Student: Which surface does this binder cover? The target is ubiquitin-like protein 4A from Pollicipes pollicipes.

Target sequence: MEITVKILQGEECQVEVSQDTTISMLKTLVESKLRVPKQTQKLVYRGKTLQDDETVTSSRLTPGAKVFLVTMKTTASAPPTDPWAPLQSLAERHLGKEDAPRLLAEFKKKFELRLSAMSMDDIQRFCASDMKEF

Starting binder, a 92-residue minibinder: SNKKIIKKYEKRLKKMIKRFEKFLKKLEEEFVEALQEALDEFLKSPKEKKKKKKVKEDMVSFFRRYLRRAKREFEKDAKEFLKQIKEYLKQN

Structure prediction before any mutation:
């Protein structure tokens, strides 16, 4: 079956999908055709944001359906300004260029361990709940 | 109605922003704790007490500004997303 995916300002593409095609797979096809990064994509249909784990059938997409592409840039376009270079500069001002890297290595190790312990569970709780409602 | 749909998105975005704030606060807490542990191991001498305090203050202050910027960018994108939804609904 064929659906239309349209950017608000008029650019659009036609995408061939099957009943078991996931929204995640649809976003991959849209990225290829419209050159919009998959991670920034929100697909809106009948006033509702389609979730990645839904299918064409569960989303109630019909032949000729018009799905709107809306973007949210922070999920993909925020290159993290690496905080470690500025943090090293700060540590160097107080500890000197010999001791600062040693402190930073130990600190980074402890911090990353703490993030690893929290990141999968905490991120899933914060993001999955909000994104499914969204 | 379009007003109902817009309010639903507004409510969900407000919830997302609040949860992101809580995540950033947790991230700041972990940063501070890891930094304190590293400083305690690295600067054990009583002579280094003032240096330890100043290093911690500067690094924590930087990280708070870094997180505040991340929050502002997230809020800006949420507002732009809502604007796009409003425009979509006007055309349909």
């Amino acid at each position: 079956m064929e659906i239309t995916v349209k950017i608000l300002q008029g650019e659009e593409c036609q995408v061939e999908v099957s009943q078991d095609t996931t929204i995640s797979m649809l976003k991959t096809l849209v990225e290829s055709k419209l050159r919009v990064p998959k991670q920034t994509q929100k697909l809106v249909y009948r006033g509702k944001t389609l979730q990645d784990d839904e299918t064409v059938t569960s989303s109630r997409l019909t032949p000729g359906a018009k799905v709107f592409l809306v973007t949210m840039k922070t999920t993909a376009s925020a290159p993290p300004t690496d905080p470690w270079a500025p943090l090293q500069s700060l540590a160097e001002r107080h500890l000197g260029k010999e001791d600062a890297p040693r402190l930073l290595a130990e600190f980074k190790k402890k911090f990353e361990l703490r993030l690893s312990a929290m990141s999968m569970d905490d991120i899933q709780r914060f993001c999955a709940s909000d994104m499914k409602e969204f | 109605s379009n007003k109902k749909i817009i309010k639903k998105y507004e409510k969900r975005l407000k919830k997302m922003i609040k949860r992101f704030e809580k995540f950033l606060k947790k991230l700041e807490e972990e940063f501070v704790e890891a930094l304190q542990e590293a400083l305690d191991e690295f600067l054990k001498s009583p002579k280094e007490k003032k240096k330890k305090k100043k290093v911690k203050e500067d690094m924590v202050s930087f990280f708070r500004r870094y997180l505040r910027r991340a929050k502002r960018e997230f809020e800006k994108d949420a507002k732009e997303f809502l604007k796009q939804i409003k425009e979509y609904l006007k055309q349909n």

Tutor: Its two helices cover the target's ubiquitin-like strands, a proline-rich loop and the helices beyond, where leucines and phenylalanines lie among charged residues. All structures and binding changes here are computed, not measured.

Student: Does binding survive R12G, K15R, E30K and Y88V in the binder?

Tutor: Yes, and it is predicted to improve. In helix 1, Gly12 loses a hydrogen bond to target Glu133, while Arg15 keeps the salt bridge there. Lys30 gives up a salt bridge to target Arg114 but reaches Met118. In helix 2, Val88 retains target Phe68 and releases Val44. No single substitution can be credited, and all four carry forward.

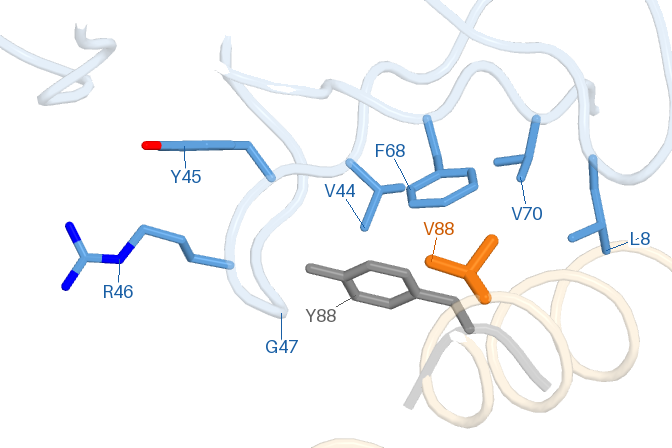
Y88V near target Val44 and Phe68, with the old side chain gray, the new orange and target residues blue. Here and below, any dashes link polar atoms that lie close in one sampled model; the text follows the consensus of the predictions, so the two can differ.

Student: My budget only covers improvements. Does adding M59F and F63Y qualify?

Tutor: It qualifies; predicted binding goes up. In helix 2, Phe59 keeps methionine's contacts with target Leu87 and Phe107 and adds Leu90 and Ala91, plausibly filling that hydrophobic patch better. Phe63 hardly reached the target, whereas Tyr63 hydrogen-bonds to the target's Pro80 backbone and rests on Pro83. This mutant becomes the best design so far.

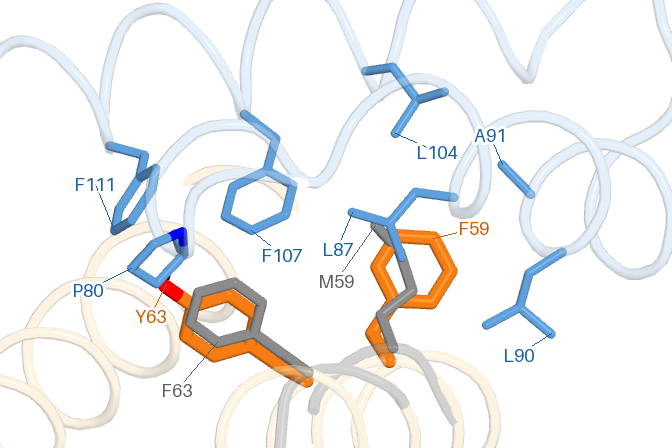
M59F and F63Y with target Pro80, Leu87, Leu90, Ala91 and Phe107.

Student: Could A34K and E87N cost that design some grip?

Tutor: Yes, the predicted grip loosens sharply. Ala34 sits against target Phe107, Lys110 and Phe111. Lysine there brings positive charge close to target Arg114, a possible repulsion. Asn87 still touches target Leu8. Neither is kept.

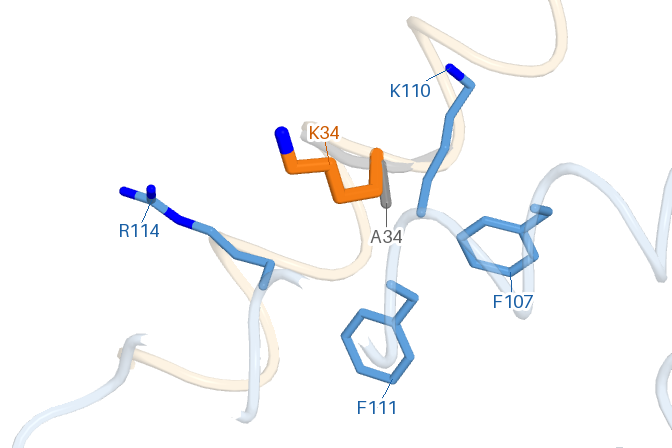
A34K among target Phe107, Lys110, Phe111 and Arg114.

Student: R19F, A34K, D77Q and E87M: keep or toss?

Tutor: Toss; modelled binding is far worse. Lys34 now loses target Phe107. Phe19 trades target Phe126 for Cys127, Gln77 adds a hydrogen bond to Lys73's backbone, and Met87 stays on Leu8. Lys34 is again suspect, though both mutants also alter binder position 87.

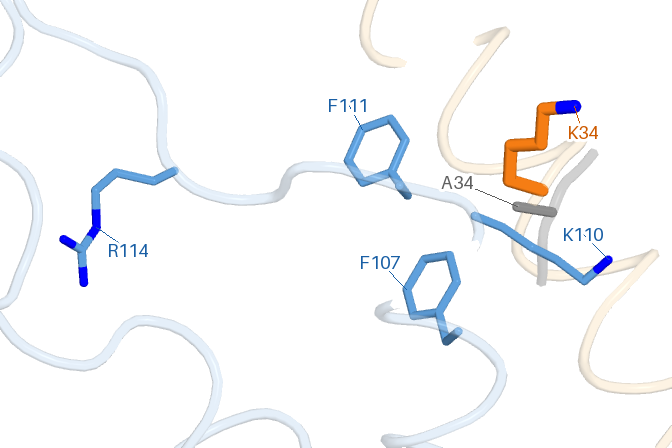
A34K beside target Phe107, Lys110 and Phe111.

Student: What happens with K30F, A34V, R69H and A70S?

Tutor: Binding is predicted to deteriorate against the best design so far. Phe30 exchanges target Phe111 for Leu115, and the bulkier Val34 reaches Arg114. His69 loses arginine's hydrogen bond to target Ser77, while Ser70 remains on Pro80. Crowding or the missing bond could be responsible.

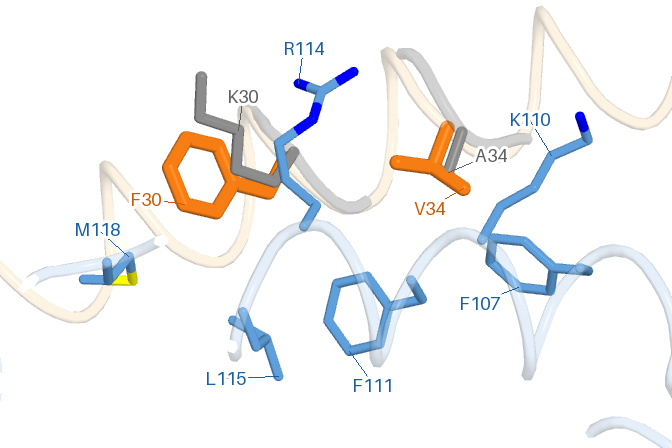
A34V and K30F near target Phe111, Arg114 and Leu115.

Student: Can I order M16Q, F42Y, Y66F and D77K without worry?

Tutor: No, predicted binding drops. Lacking a hydroxyl, Phe66 loses the hydrogen bonds to the backbone of target Pro79 and Asp82. Polar Gln16 leaves target Met72, Met131 and Phe134 for Phe126 and Asp130, and Lys77 only grazes Met72 and Lys73. Tyr42's new hydrogen bonds to target Asp99 apparently cannot compensate.

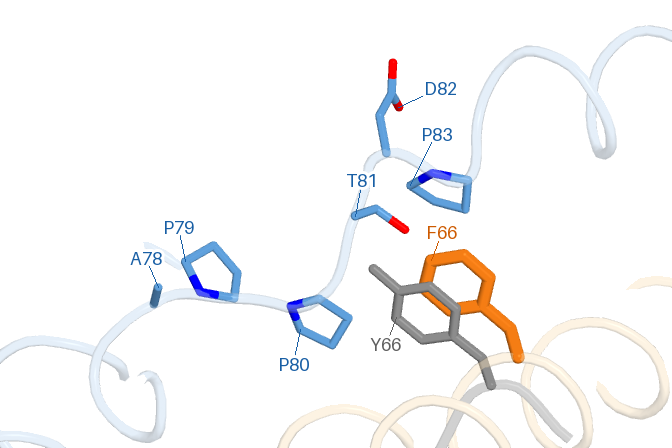
Y66F along the target loop from Ala78 to Pro83.

Student: Does binding survive K8R and F23Y intact?

Tutor: Yes, it is predicted to stay about level. Binder position 8 goes from no stable contact to faint ones. Tyr23 keeps target Met118 and swaps Asp122 and Ile123 for Phe126, so either ring seems acceptable. The best design so far is unchanged.

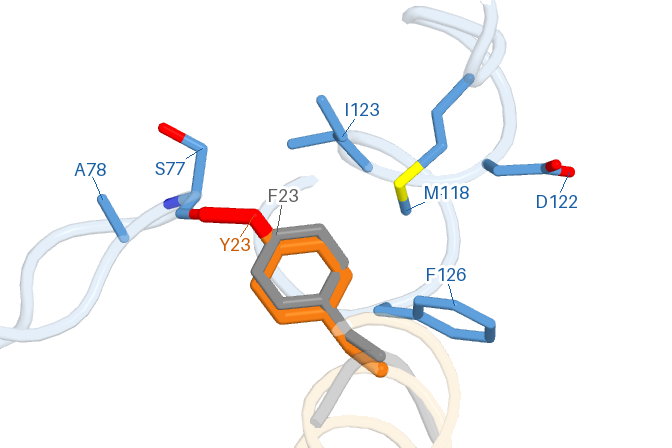
F23Y near target Met118, Asp122, Ile123 and Phe126.

Student: Do D58N, F59E, R69H and E87I earn a place in my budget?

Tutor: They don't; computed binding falls steeply. Glu59 touches only target Leu90, and a charge probably suits this hydrophobic patch poorly. Asn58 loses the hydrogen bond to target His94, His69 loses the one to Ser77, and Ile87 stays on Leu8.

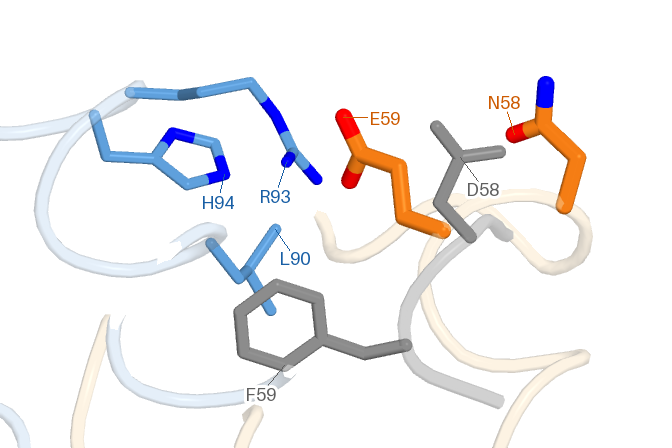
F59E and D58N near target Leu90 and His94, with the old binder laid onto the new pose.

Student: Could Y9L and F23I cost some grip?

Tutor: Yes, the modelled grip loosens. Leu9 still meets target Phe134 but cannot make tyrosine's hydrogen bonds to Thr49. Ile23 leaves target Met118, Asp122 and Ile123 for Phe126. Either loss may matter.

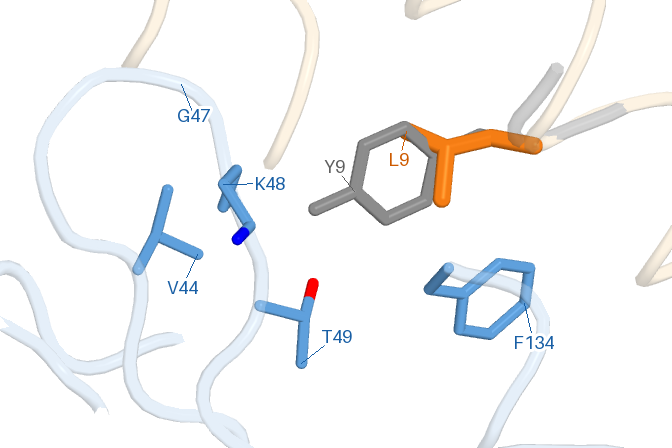
Y9L near target Thr49 and Phe134.

Student: Keep or toss L35Y with F42A?

Tutor: Toss; predicted binding worsens greatly. Phe42, late in helix 1, lies across target Asp99, Arg102 and Leu103. Alanine packs only against Leu103, though it gains a backbone hydrogen bond to Arg102. Tyr35 adds target Leu103 to Phe107, but may crowd that spot or fail to replace the missing ring.

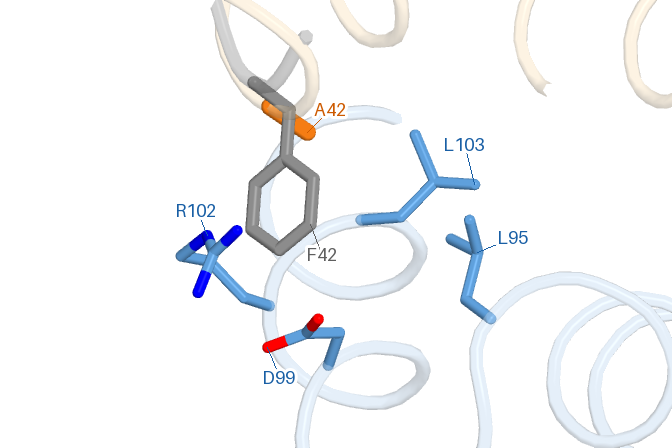
F42A facing target Asp99, Arg102 and Leu103.

Student: What happens when the binder carries I5Y and V88M?

Tutor: Binding is expected to weaken. Tyr5 touches target Gly47 as isoleucine did, and Met88 adds Val44 to Phe68. These contacts don't explain the decline, although elsewhere binder Leu24 and Leu27 slip off target Pro80.

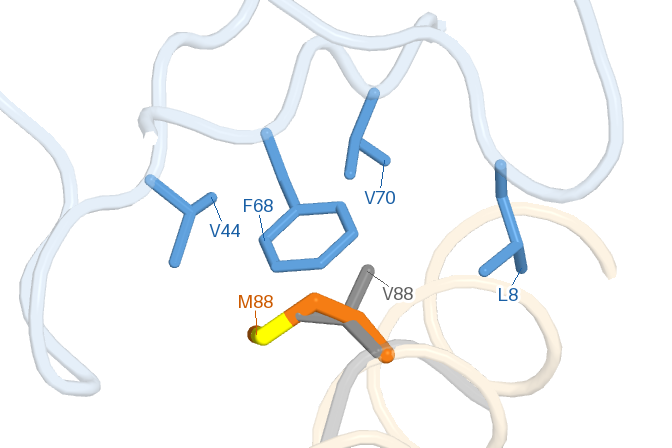
V88M near target Val44 and Phe68.

Student: Can I safely order R15Y, F31L, A38I and F59I?

Tutor: No, predicted binding drops a long way. Leu31 loses target Leu87, and Ile59 loses Leu90 and Ala91, suggesting that smaller hydrophobic side chains underfill this patch. Tyr15 forfeits the salt bridge to target Glu133, while Ile38 adds contacts with Leu103 and Glu106.

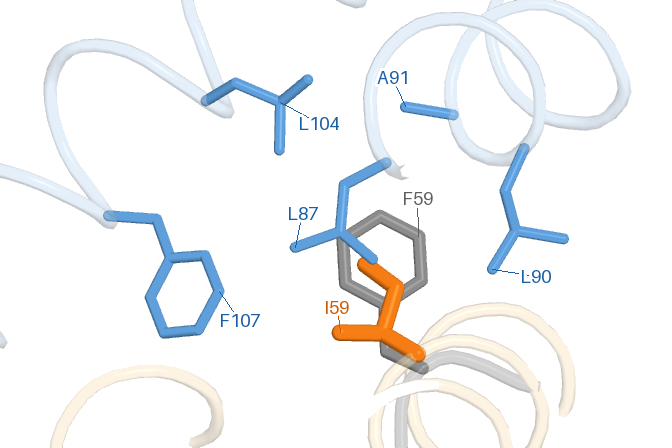
F59I among target Leu87, Leu90, Ala91 and Phe107.

Student: Does binding come through K54G and L89F intact?

Tutor: No, it weakens in the prediction. Lys54 rests on target His94, which glycine scarcely reaches; glycine may also destabilize helix 2. Phe89 meets target Gly47 more fully than leucine did, with no net benefit for the pair.

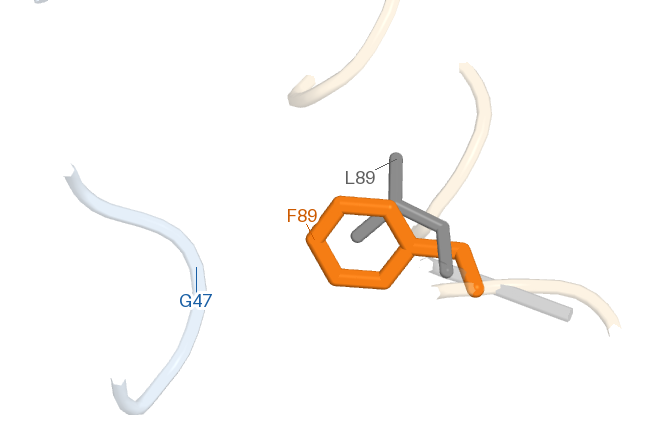
L89F beside target Gly47.

Student: Would L27S, A34G, F59H and Q84K qualify as an improvement?

Tutor: No, predicted binding is far worse, and the binder cannot be placed reliably, so its new contacts are unknown. Previously Leu27 covered target Pro80, Thr81 and Met118, Ala34 and Phe59 flanked Phe107, and Gln84 bonded to Thr71's backbone. Stripping away so much nonpolar surface is a plausible cause.

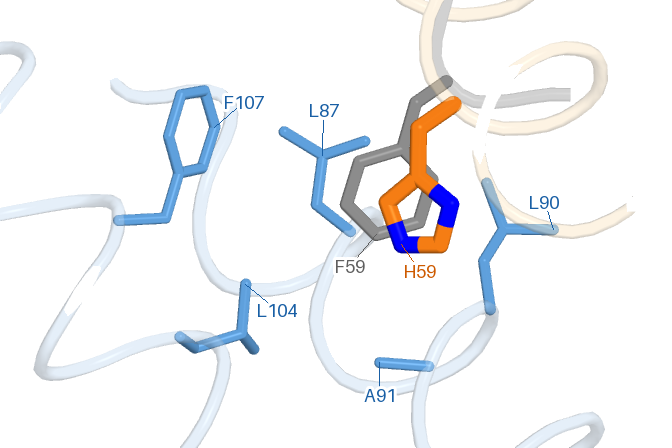
F59H with target Leu87, Leu90, Ala91 and Phe107.

Student: Could K54L and Q84W cost any grip?

Tutor: Yes, the computed grip slackens. Leu54 only brushes target His94. Trp84 moves to target Leu8 and Gln9, abandoning glutamine's contact with Val70 and hydrogen bond to Thr71's backbone. A smaller polar side chain may suit that spot better.

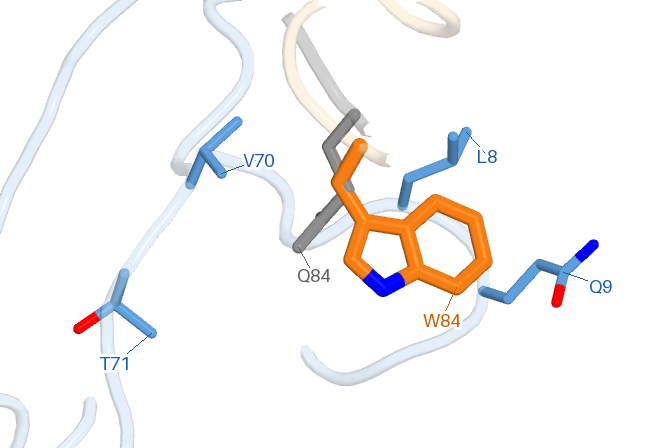
Q84W near target Leu8, Gln9, Val70 and Thr71.

Student: D58E with L67W: keep or toss?

Tutor: Toss; predicted binding worsens. Glu58 keeps the hydrogen bond to target His94 but loses Leu90. Trp67 stays on target Pro80 while binder Leu24 and Leu27 leave it, perhaps displaced by the large ring.

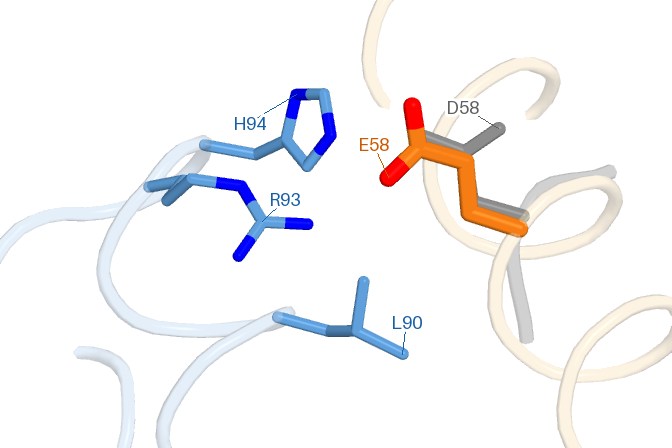
D58E near target Leu90 and His94.

Student: Which design is best overall?

Tutor: The second mutant, carrying R12G, K15R, E30K, M59F, F63Y and Y88V. It is predicted to bind far better than the start, with a confidently modelled interface.

Final sequence: SNKKIIKKYEKGLKRMIKRFEKFLKKLEEKFVEALQEALDEFLKSPKEKKKKKKVKEDFVSFYRRYLRRAKREFEKDAKEFLKQIKEVLKQN

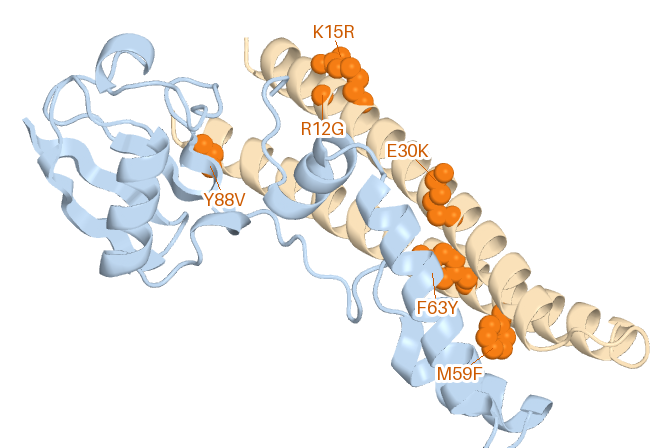
The final complex, with the target pale blue, the binder pale orange and side chains differing from the start as orange spheres.

Student: So what does this target want?

Tutor: Since substitutions came in groups, individual preferences are inferences. The predictions favor phenylalanines at binder positions 31 and 59 against target Leu87 and Phe107, a small Ala34 beside Phe111, and an aromatic ring at 42 over Leu103. Binder Leu27 and Met16 supply nonpolar contacts with target Met118 and Phe134, respectively.

They also favor tyrosines that both pack and hydrogen-bond: binder Tyr63 and Tyr66 on the proline-rich loop, and Tyr9 at target Thr49. Useful polar pairings appear to be binder Arg15 with target Glu133, Asp58 with His94, Arg69 with Ser77, and Gln84 with Thr71.

They argue against lysine at binder position 34, smaller or polar residues at 59, alanine at 42, and extra bulk that merely adds contact at the edges.